The target is the putative GTP-binding protein EhRabX29 from Entamoeba.

Target sequence: MINRKLFKFGKGVNILFVGEKDCGKTSLITRYINDIYFDSKLDHEESRLKDFEMNGEKVEIKLHEFRQSEYNEDETVSIFRKANAIIFLFPSDVGMEEMQKWMMYVDRFITDDKLWFIIQTKTDLGKMDIPVEQRRTFTFKHSFNQYFEVSSKTGEGVKETMDIIIDLTVKKFIHFDVDEKPVKLEKRQCVIV

Starting minibinder: RREKARRFLRRQADIERYVADRRIERLRRRGGSPGAIARLRRKQERNLRSFLRFAARYLRALR

Backbone model:
């Protein structure tokens, strides 16, 4: 993969945010990064970069935002292929039907093993919108690895959620000097229901 | 089909446990009080049990 050869420390992962326009993708990424810096660089053309350390080794995290209206087909194929983890962002007022449209769209471009996450952006983290059983059925049906909630208003949960996602992604895709055989993760599967 | 679903649900449960442990660990490192840590642990234990009940129910329905 060409993207892996261009990492700052020779090791890194690509994480891709997907969702509706103005669903908070840029705000989530900006909020996570700006807990550290006030960087106003050109984010729509390139990924946002974060240094990460695990097992005494440094890795680079590239955070990408998928912008459906700005990418042609070749660019779309490229960004989905280079992604190690895909995060579906949706606000609490978006129904499962809209998420299914995104899943069907993205599924056209997947050719390799990835981690899949859902982050629901909520105005109020204490508010219950969808019955837990419905959420779990959807999460399993579409082979998502985990579901998270964050506050779009206060930023609560953002740093914790992103740190966990980065940690899981680095653990899955980065080989460290410890020389352990990589854990084989199950490919995304279609569950007949 | 049942075997594939079981393996994937097991992996989801493993990730649930990992996430729960990470959250406890983060709270502890940030100086969370023993009461706050206990409340979070209980919440995460309830969530994990609820997930495992869901997984068991789903697997039984595949018969």
């Amino acid at each position: 993969m060409i993207n892996r050869k261009l990492f700052k420390f020779g090791k890194g992962v690509n994480i891709l945010f997907v969702g509706e326009k103005d669903c908070g993708k840029t705000s989530l990424i900006t909020r996570y990064i700006n807990d550290i810096y006030f960087d106003s660089k050109l984010d729509h053309e390139e990924s946002r970069l974060k240094d990460f350390e695990m097992n005494g080794e440094k890795v680079e995290i590239k955070l990408h935002e998928f912008r459906q209206s700005e990418y042609n087909e070749d660019e779309t194929v490229s960004i989905f292929r280079k992604a190690n983890a895909i995060i579906f962002l949706f606000p609490s007022d978006v129904g499962m039907e809209e998420m299914q449209k995104w899943m069907m769209y993205v599924d056209r471009f997947i050719t390799d093993d990835k981690l899949w996450f859902i982050i629901q952006t909520k105005t109020d983290l204490g508010k219950m919108d969808i019955p837990v059983e419905q959420r779990r059925t959807f999460t399993f049906k579409h082979s998502f690895n985990q579901y998270f909630e964050v506050s779009s208003k206060t930023g609560e949960g953002v740093k914790e959620t992103m740190d966990i996602i980065i940690d899981l992604t680095v653990k899955k895709f980065i080989h460290f000097d410890v020389d352990e055989k990589p854990v084989k993760l199950e490919k995304r599967q279609c569950v007949i229901v | 089909r049942r075997e594939k679903a079981r393996r994937f649900l097991r992996r989801q449960a493993d990730i649930e446990r990992y996430v729960a442990d990470r959250r406890i660990e983060r709270l502890r490192r940030r100086g969370g009080s023993p009461g706050a840590i206990a409340r979070l642990r209980r919440k995460q234990e309830r969530n994990l049990r609820s997930f495992l009940r869901f997984a068991a129910r789903y697997l039984r329905a595949l018969r």

All structures and binding changes described here were computed, not measured, and reflect how a structure prediction model judged each variant's interface.

## Round 1

F8->W + I15->T + E16->R was predicted to be severely damaging. In the binder's first helix, F8 had rested against target F140, S143 and E186, I15 had met target N145, and E16 had grazed target Q146. The variant could not be placed reliably, and no single substitution could be blamed.

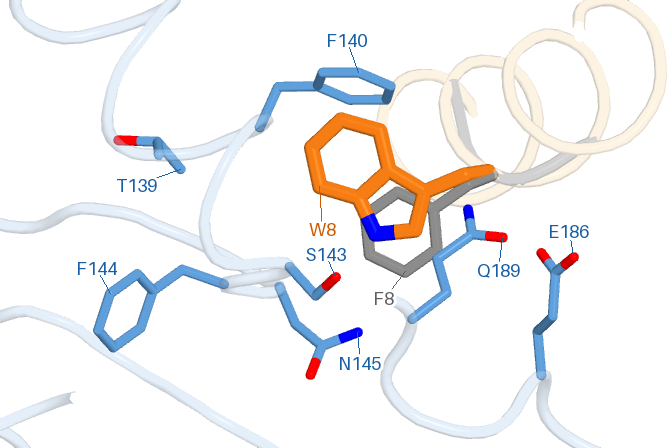
F8->W near target F140, S143 and E186, overlaid on the earlier pose, with the old side chain gray, the new one orange and target residues blue. Throughout, dashed lines are the polar contacts of just the one model drawn; the text goes by what most predictions agree on, which may be fewer bonds.

## Round 2

R23->G ranked far lower than the incumbent. This first-helix arginine had lain against target E160 and formed a salt bridge with it. Glycine offers neither charge nor side-chain surface and tends to loosen a helix, any of which might explain why no dependable pose emerged.

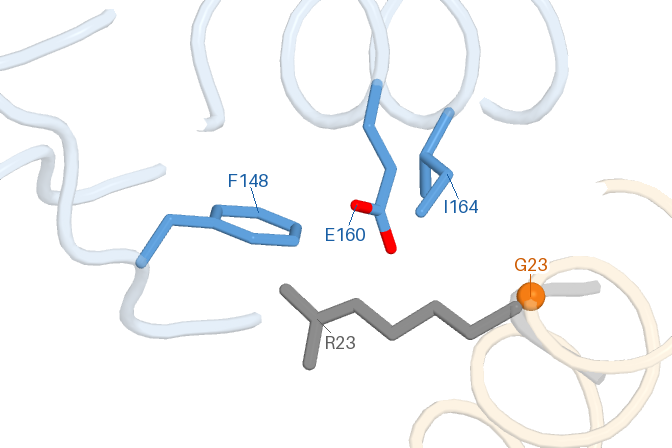
R23->G near target F148, E160 and I164, overlaid on the earlier pose.

## Round 3

R26->E was predicted to be tolerated, though without a gain that would displace the incumbent. Binder R26 had touched target E160 and paired with D163, whereas glutamate made no lasting contact. A new salt bridge between binder R22 and target D167 may have compensated.

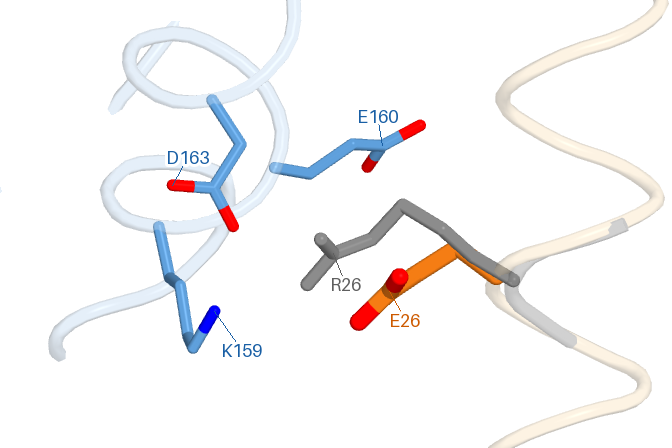
R26->E beside target K159, E160 and D163.

## Round 4

With R57->H, the design was expected to be a weaker binder. R57, in the second helix, had formed a salt bridge with target E133. Histidine is shorter and mostly neutral, so it probably could not maintain that pairing, and the variant's placement was uncertain.

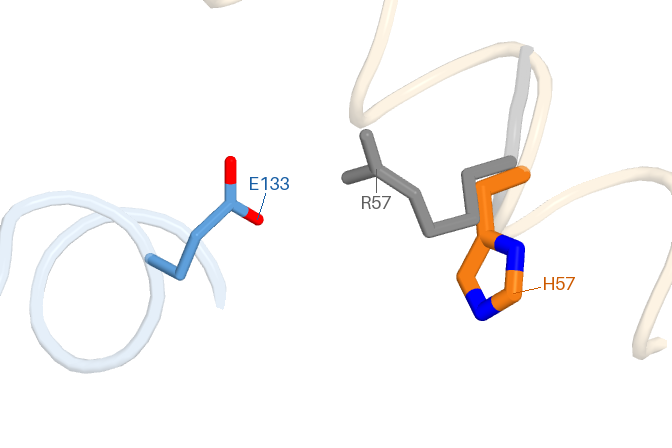
R57->H near target E133, overlaid on the earlier pose.

## Round 5

F51->Y ranked level with the incumbent and was not kept. Both rings lay against target R136 from the second helix, suggesting that the hydroxyl added little. The binder shifted, and its R22 again paired with target D167.

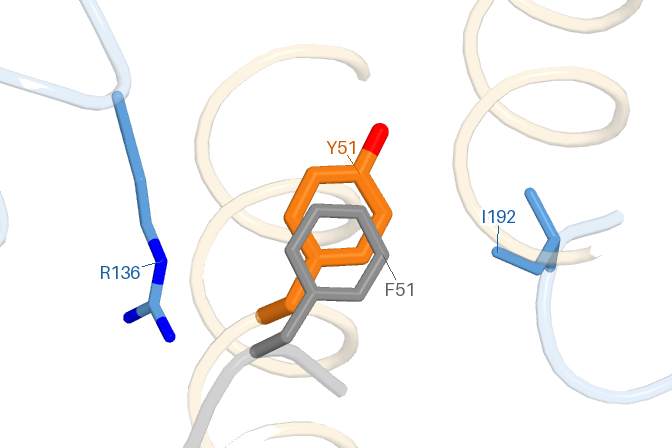
F51->Y with target R136 and I192.

## Round 6

E16->D was predicted to be damaging. Binder E16 had only brushed target Q146, so contacts did little to explain the variant's unreliable pose. Aspartate keeps the charge but suits helices less well, which may have unsettled the first helix.

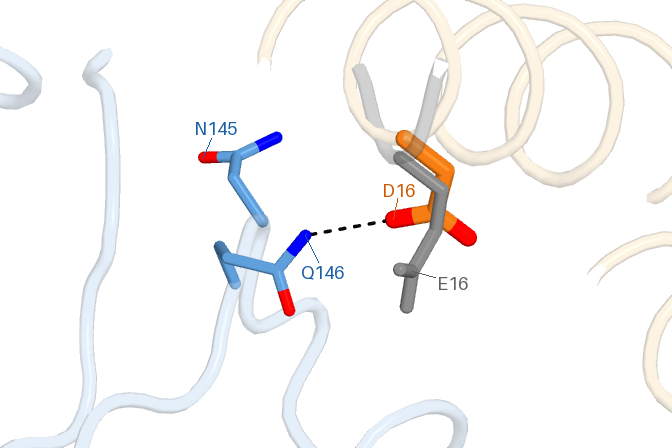
E16->D beside target N145 and Q146.

## Round 7

A much weaker binder was expected from A5->L. The alanine, near the start of the first helix, had just reached target F140, and leucine left the complex without a convincing arrangement. There may have been too little room beside that ring for a larger side chain.

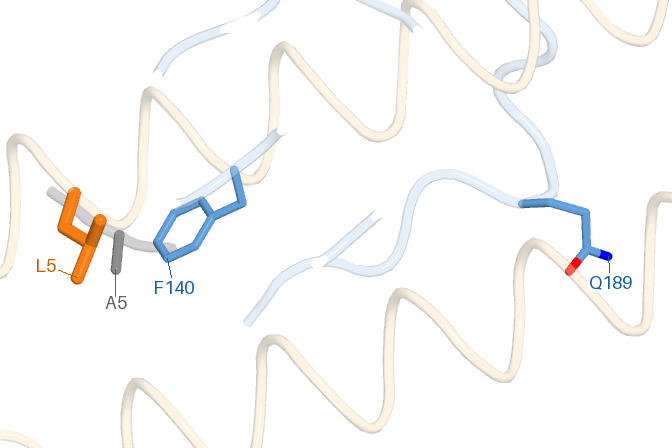
A5->L near target F140 and Q189.

## Round 8

A5->Y + Y18->Q + R26->W ranked far lower. Binder Y18 had hydrogen-bonded to target D167 and K171 while lying against them and L168, a combined role that glutamine would struggle to fill. The variant also replaced R26, the partner of target D163, and enlarged position 5 beside target F140. It had no trustworthy pose, and the causes could not be separated.

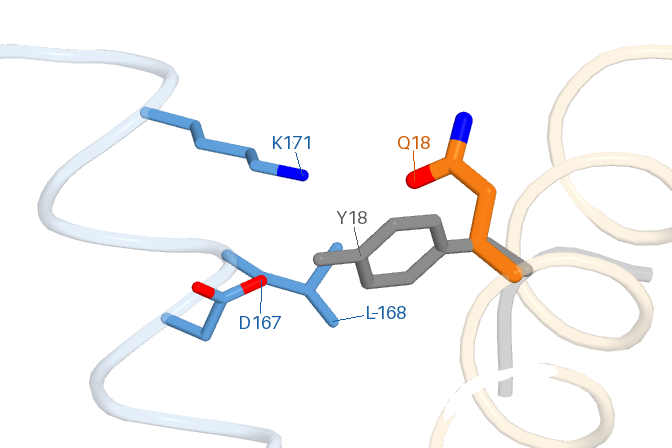
Y18->Q near target D167, L168 and K171, overlaid on the earlier pose.

## Round 9

F8->I was predicted to be advantageous and became the incumbent. Phenylalanine had touched target F140, S143 and E186, while isoleucine kept only F140. The binder shifted, and its R22 bridged to target D167. That bridge had brought no net gain in earlier rounds, so a better fit of the compact hydrophobic side chain against F140 seemed the likelier explanation.

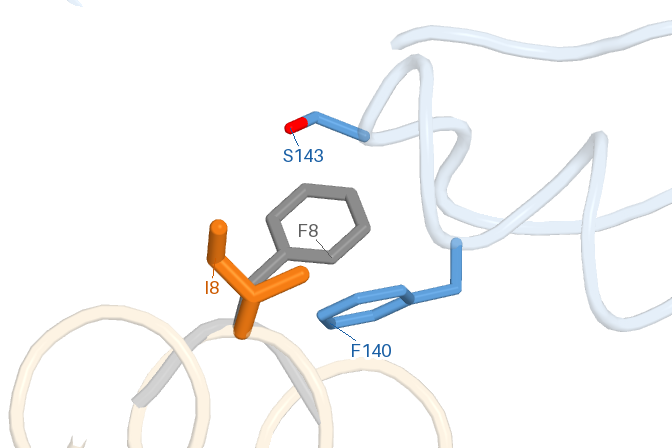
F8->I beside target F140 and S143, with the old binder overlaid on the new pose.

## Round 10

R10->Q + R22->A ranked higher, and both were carried forward. Binder R10 had made no consistent contact, but glutamine hydrogen-bonded to the backbone of target C190 and met I192, near the chain's end. Binder A22 still touched target I164 while giving up the D167 salt bridge, which was apparently dispensable.

Elsewhere, binder R17 reached target C190, and binder R26 came close to the similarly charged target K159. Neither substitution was tested alone.

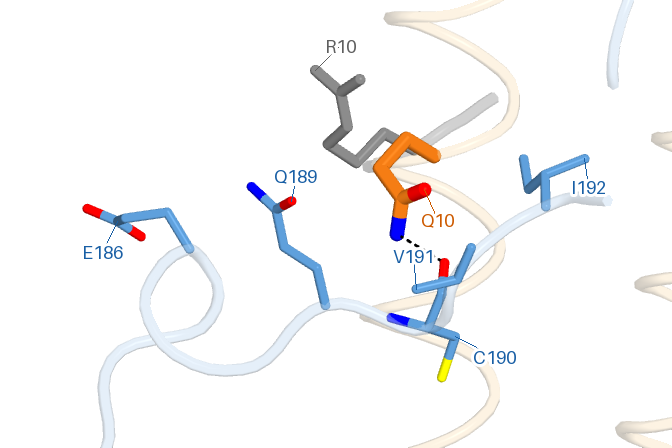
R10->Q beside target Q189, C190, V191 and I192.

## Round 11

I8->Y + Q10->L was expected to give a much weaker binder. Y8 kept target F140 and added S143 and a hydrogen bond to the F144 backbone, but L10 lost glutamine's contacts with target C190 and I192.

As the pose moved, binder Q12 traded a hydrogen bond to the backbone of target T139 for one to that of N145, and binder R17 and A55 let go of the target's tail. Either the returning ring or the lost amide could have been responsible.

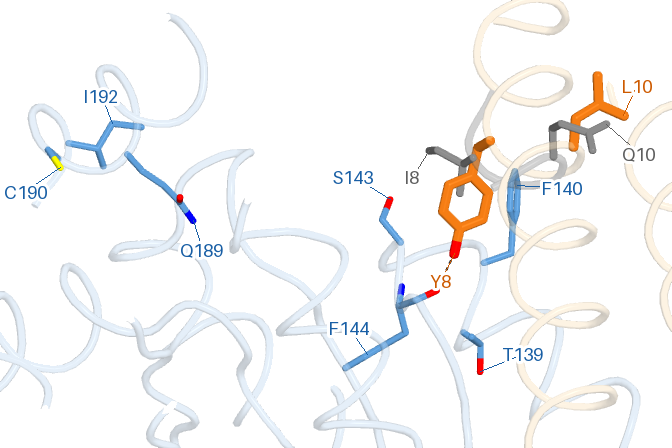
I8->Y + Q10->L with target F140, S143, F144, C190 and I192.

## Round 12

A13->L + S50->G + Y58->I was predicted to be advantageous, and all three entered the incumbent. Binder L13 lost alanine's faint contact with target C190, and G50 gave up serine's hydrogen bonding to target R136. I58, late in the second helix, stayed against target F140 as tyrosine had.

Binder F54 gained contact with F140 while leaving target E133, and binder I8 reached target S143, although binder R17 lost C190. Closer hydrophobic packing around F140 may have outweighed the losses, but no substitution could be credited individually.

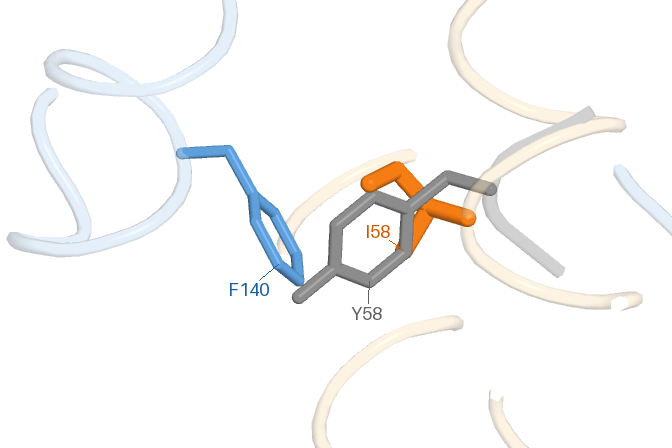
Y58->I beside target F140.

## Round 13

The variant carrying A5->I + L9->M ranked lower. Both binder positions still touched target F140, but binder I8 lost F140 and S143, and binder I15 lost target Q146. Added bulk at position 5 may have displaced these neighbors, consistent with round 7, though methionine could also have contributed.

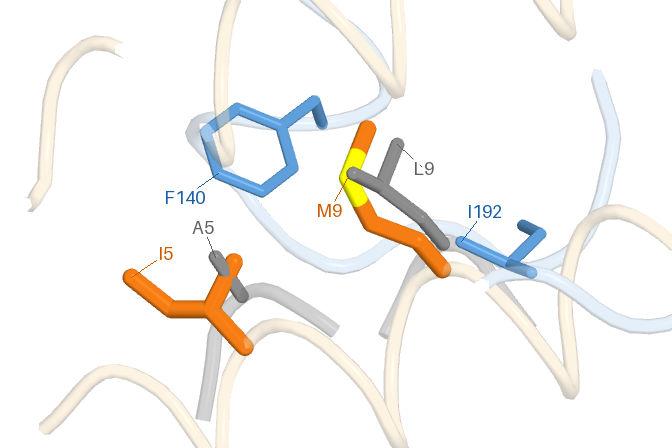
A5->I + L9->M with target F140 and I192.

## Round 14

D21->P + N47->E + L52->R was predicted to be highly damaging. Binder N47 had hydrogen-bonded to target R136, whereas D21 and L52 had no regular target partner. No reliable complex was obtained. Proline was a plausible cause, since it cannot donate the backbone hydrogen bond needed in the middle of the first helix.

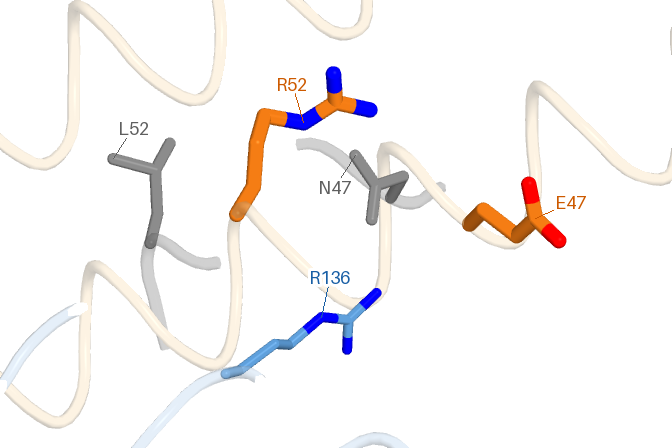
N47->E + L52->R, shown with target R136.

## Round 15

E16->A + R49->A + L52->R was predicted to be tolerated, leaving the incumbent in place. Binder A16 skimmed target Q146 as glutamate had, position 49 remained out of contact, and R52 only grazed target C190. Binder Q10 picked up target I192, and binder F54 regained target E133. The result suggested that position 16 needed helix compatibility more than negative charge.

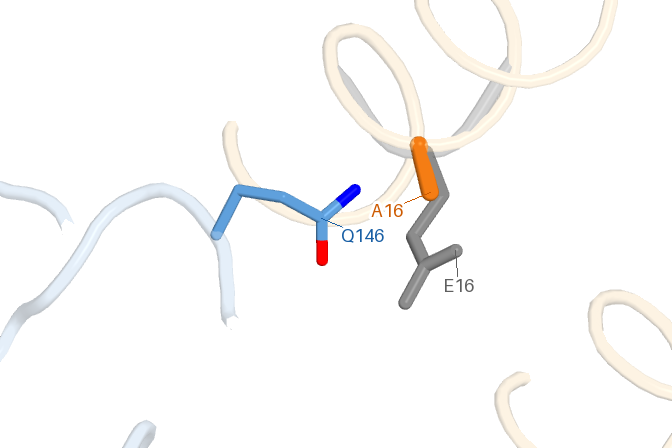
E16->A beside target Q146.

## Round 16

N47->E alone left the ranking essentially unchanged and was not adopted. Glutamate kept the backbone hydrogen bond with target R136 but lost asparagine's additional hydrogen bonding and formed no salt bridge, while binder I15 slipped from target Q146. Together with round 15, this pointed to D21->P as the likely source of the damage in round 14.

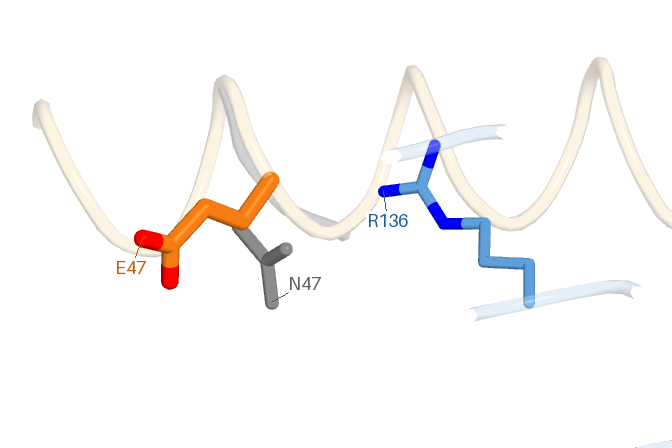
N47->E beside target R136.

## The final design

The round 12 incumbent was the best overall, ranking far higher than the start with a confidently predicted interface. It carried F8->I + R10->Q + A13->L + R22->A + S50->G + Y58->I.

Final sequence: RREKARRILQRQLDIERYVADARIERLRRRGGSPGAIARLRRKQERNLRGFLRFAARILRALR

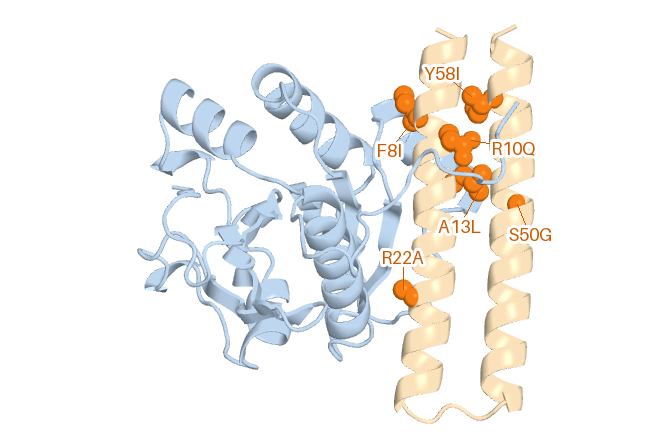
The final complex, with the target pale blue, the binder pale orange and side chains that differ from the start as orange spheres.

The predictions favored a snug hydrophobic cluster around target F140, supplied by binder A5, I8, L9, F54 and I58. Isoleucine outperformed phenylalanine at position 8, and every variant that enlarged position 5 ranked lower. They also favored arginines at binder positions 23 and 57, opposite target E160 and E133, while the charges of R22 and R26 appeared less important.

Other binder contacts in the final model were less directly tested. Q12 hydrogen-bonded to the backbone of target T139 and F144, and Y18 joined polar contacts at target D167 and K171 with packing on L168. I15 met target N145 and Q146, and V19 and A22 covered target I164. Target R136 received an aromatic ring from position 51 and a backbone hydrogen bond from position 47. Contacts with the target's tail came and went, making them a doubtful anchor.

On these predictions, the things to avoid were extra bulk at binder positions 5 and 8, loss of R23 or R57, aspartate at position 16, and probably proline within the first helix.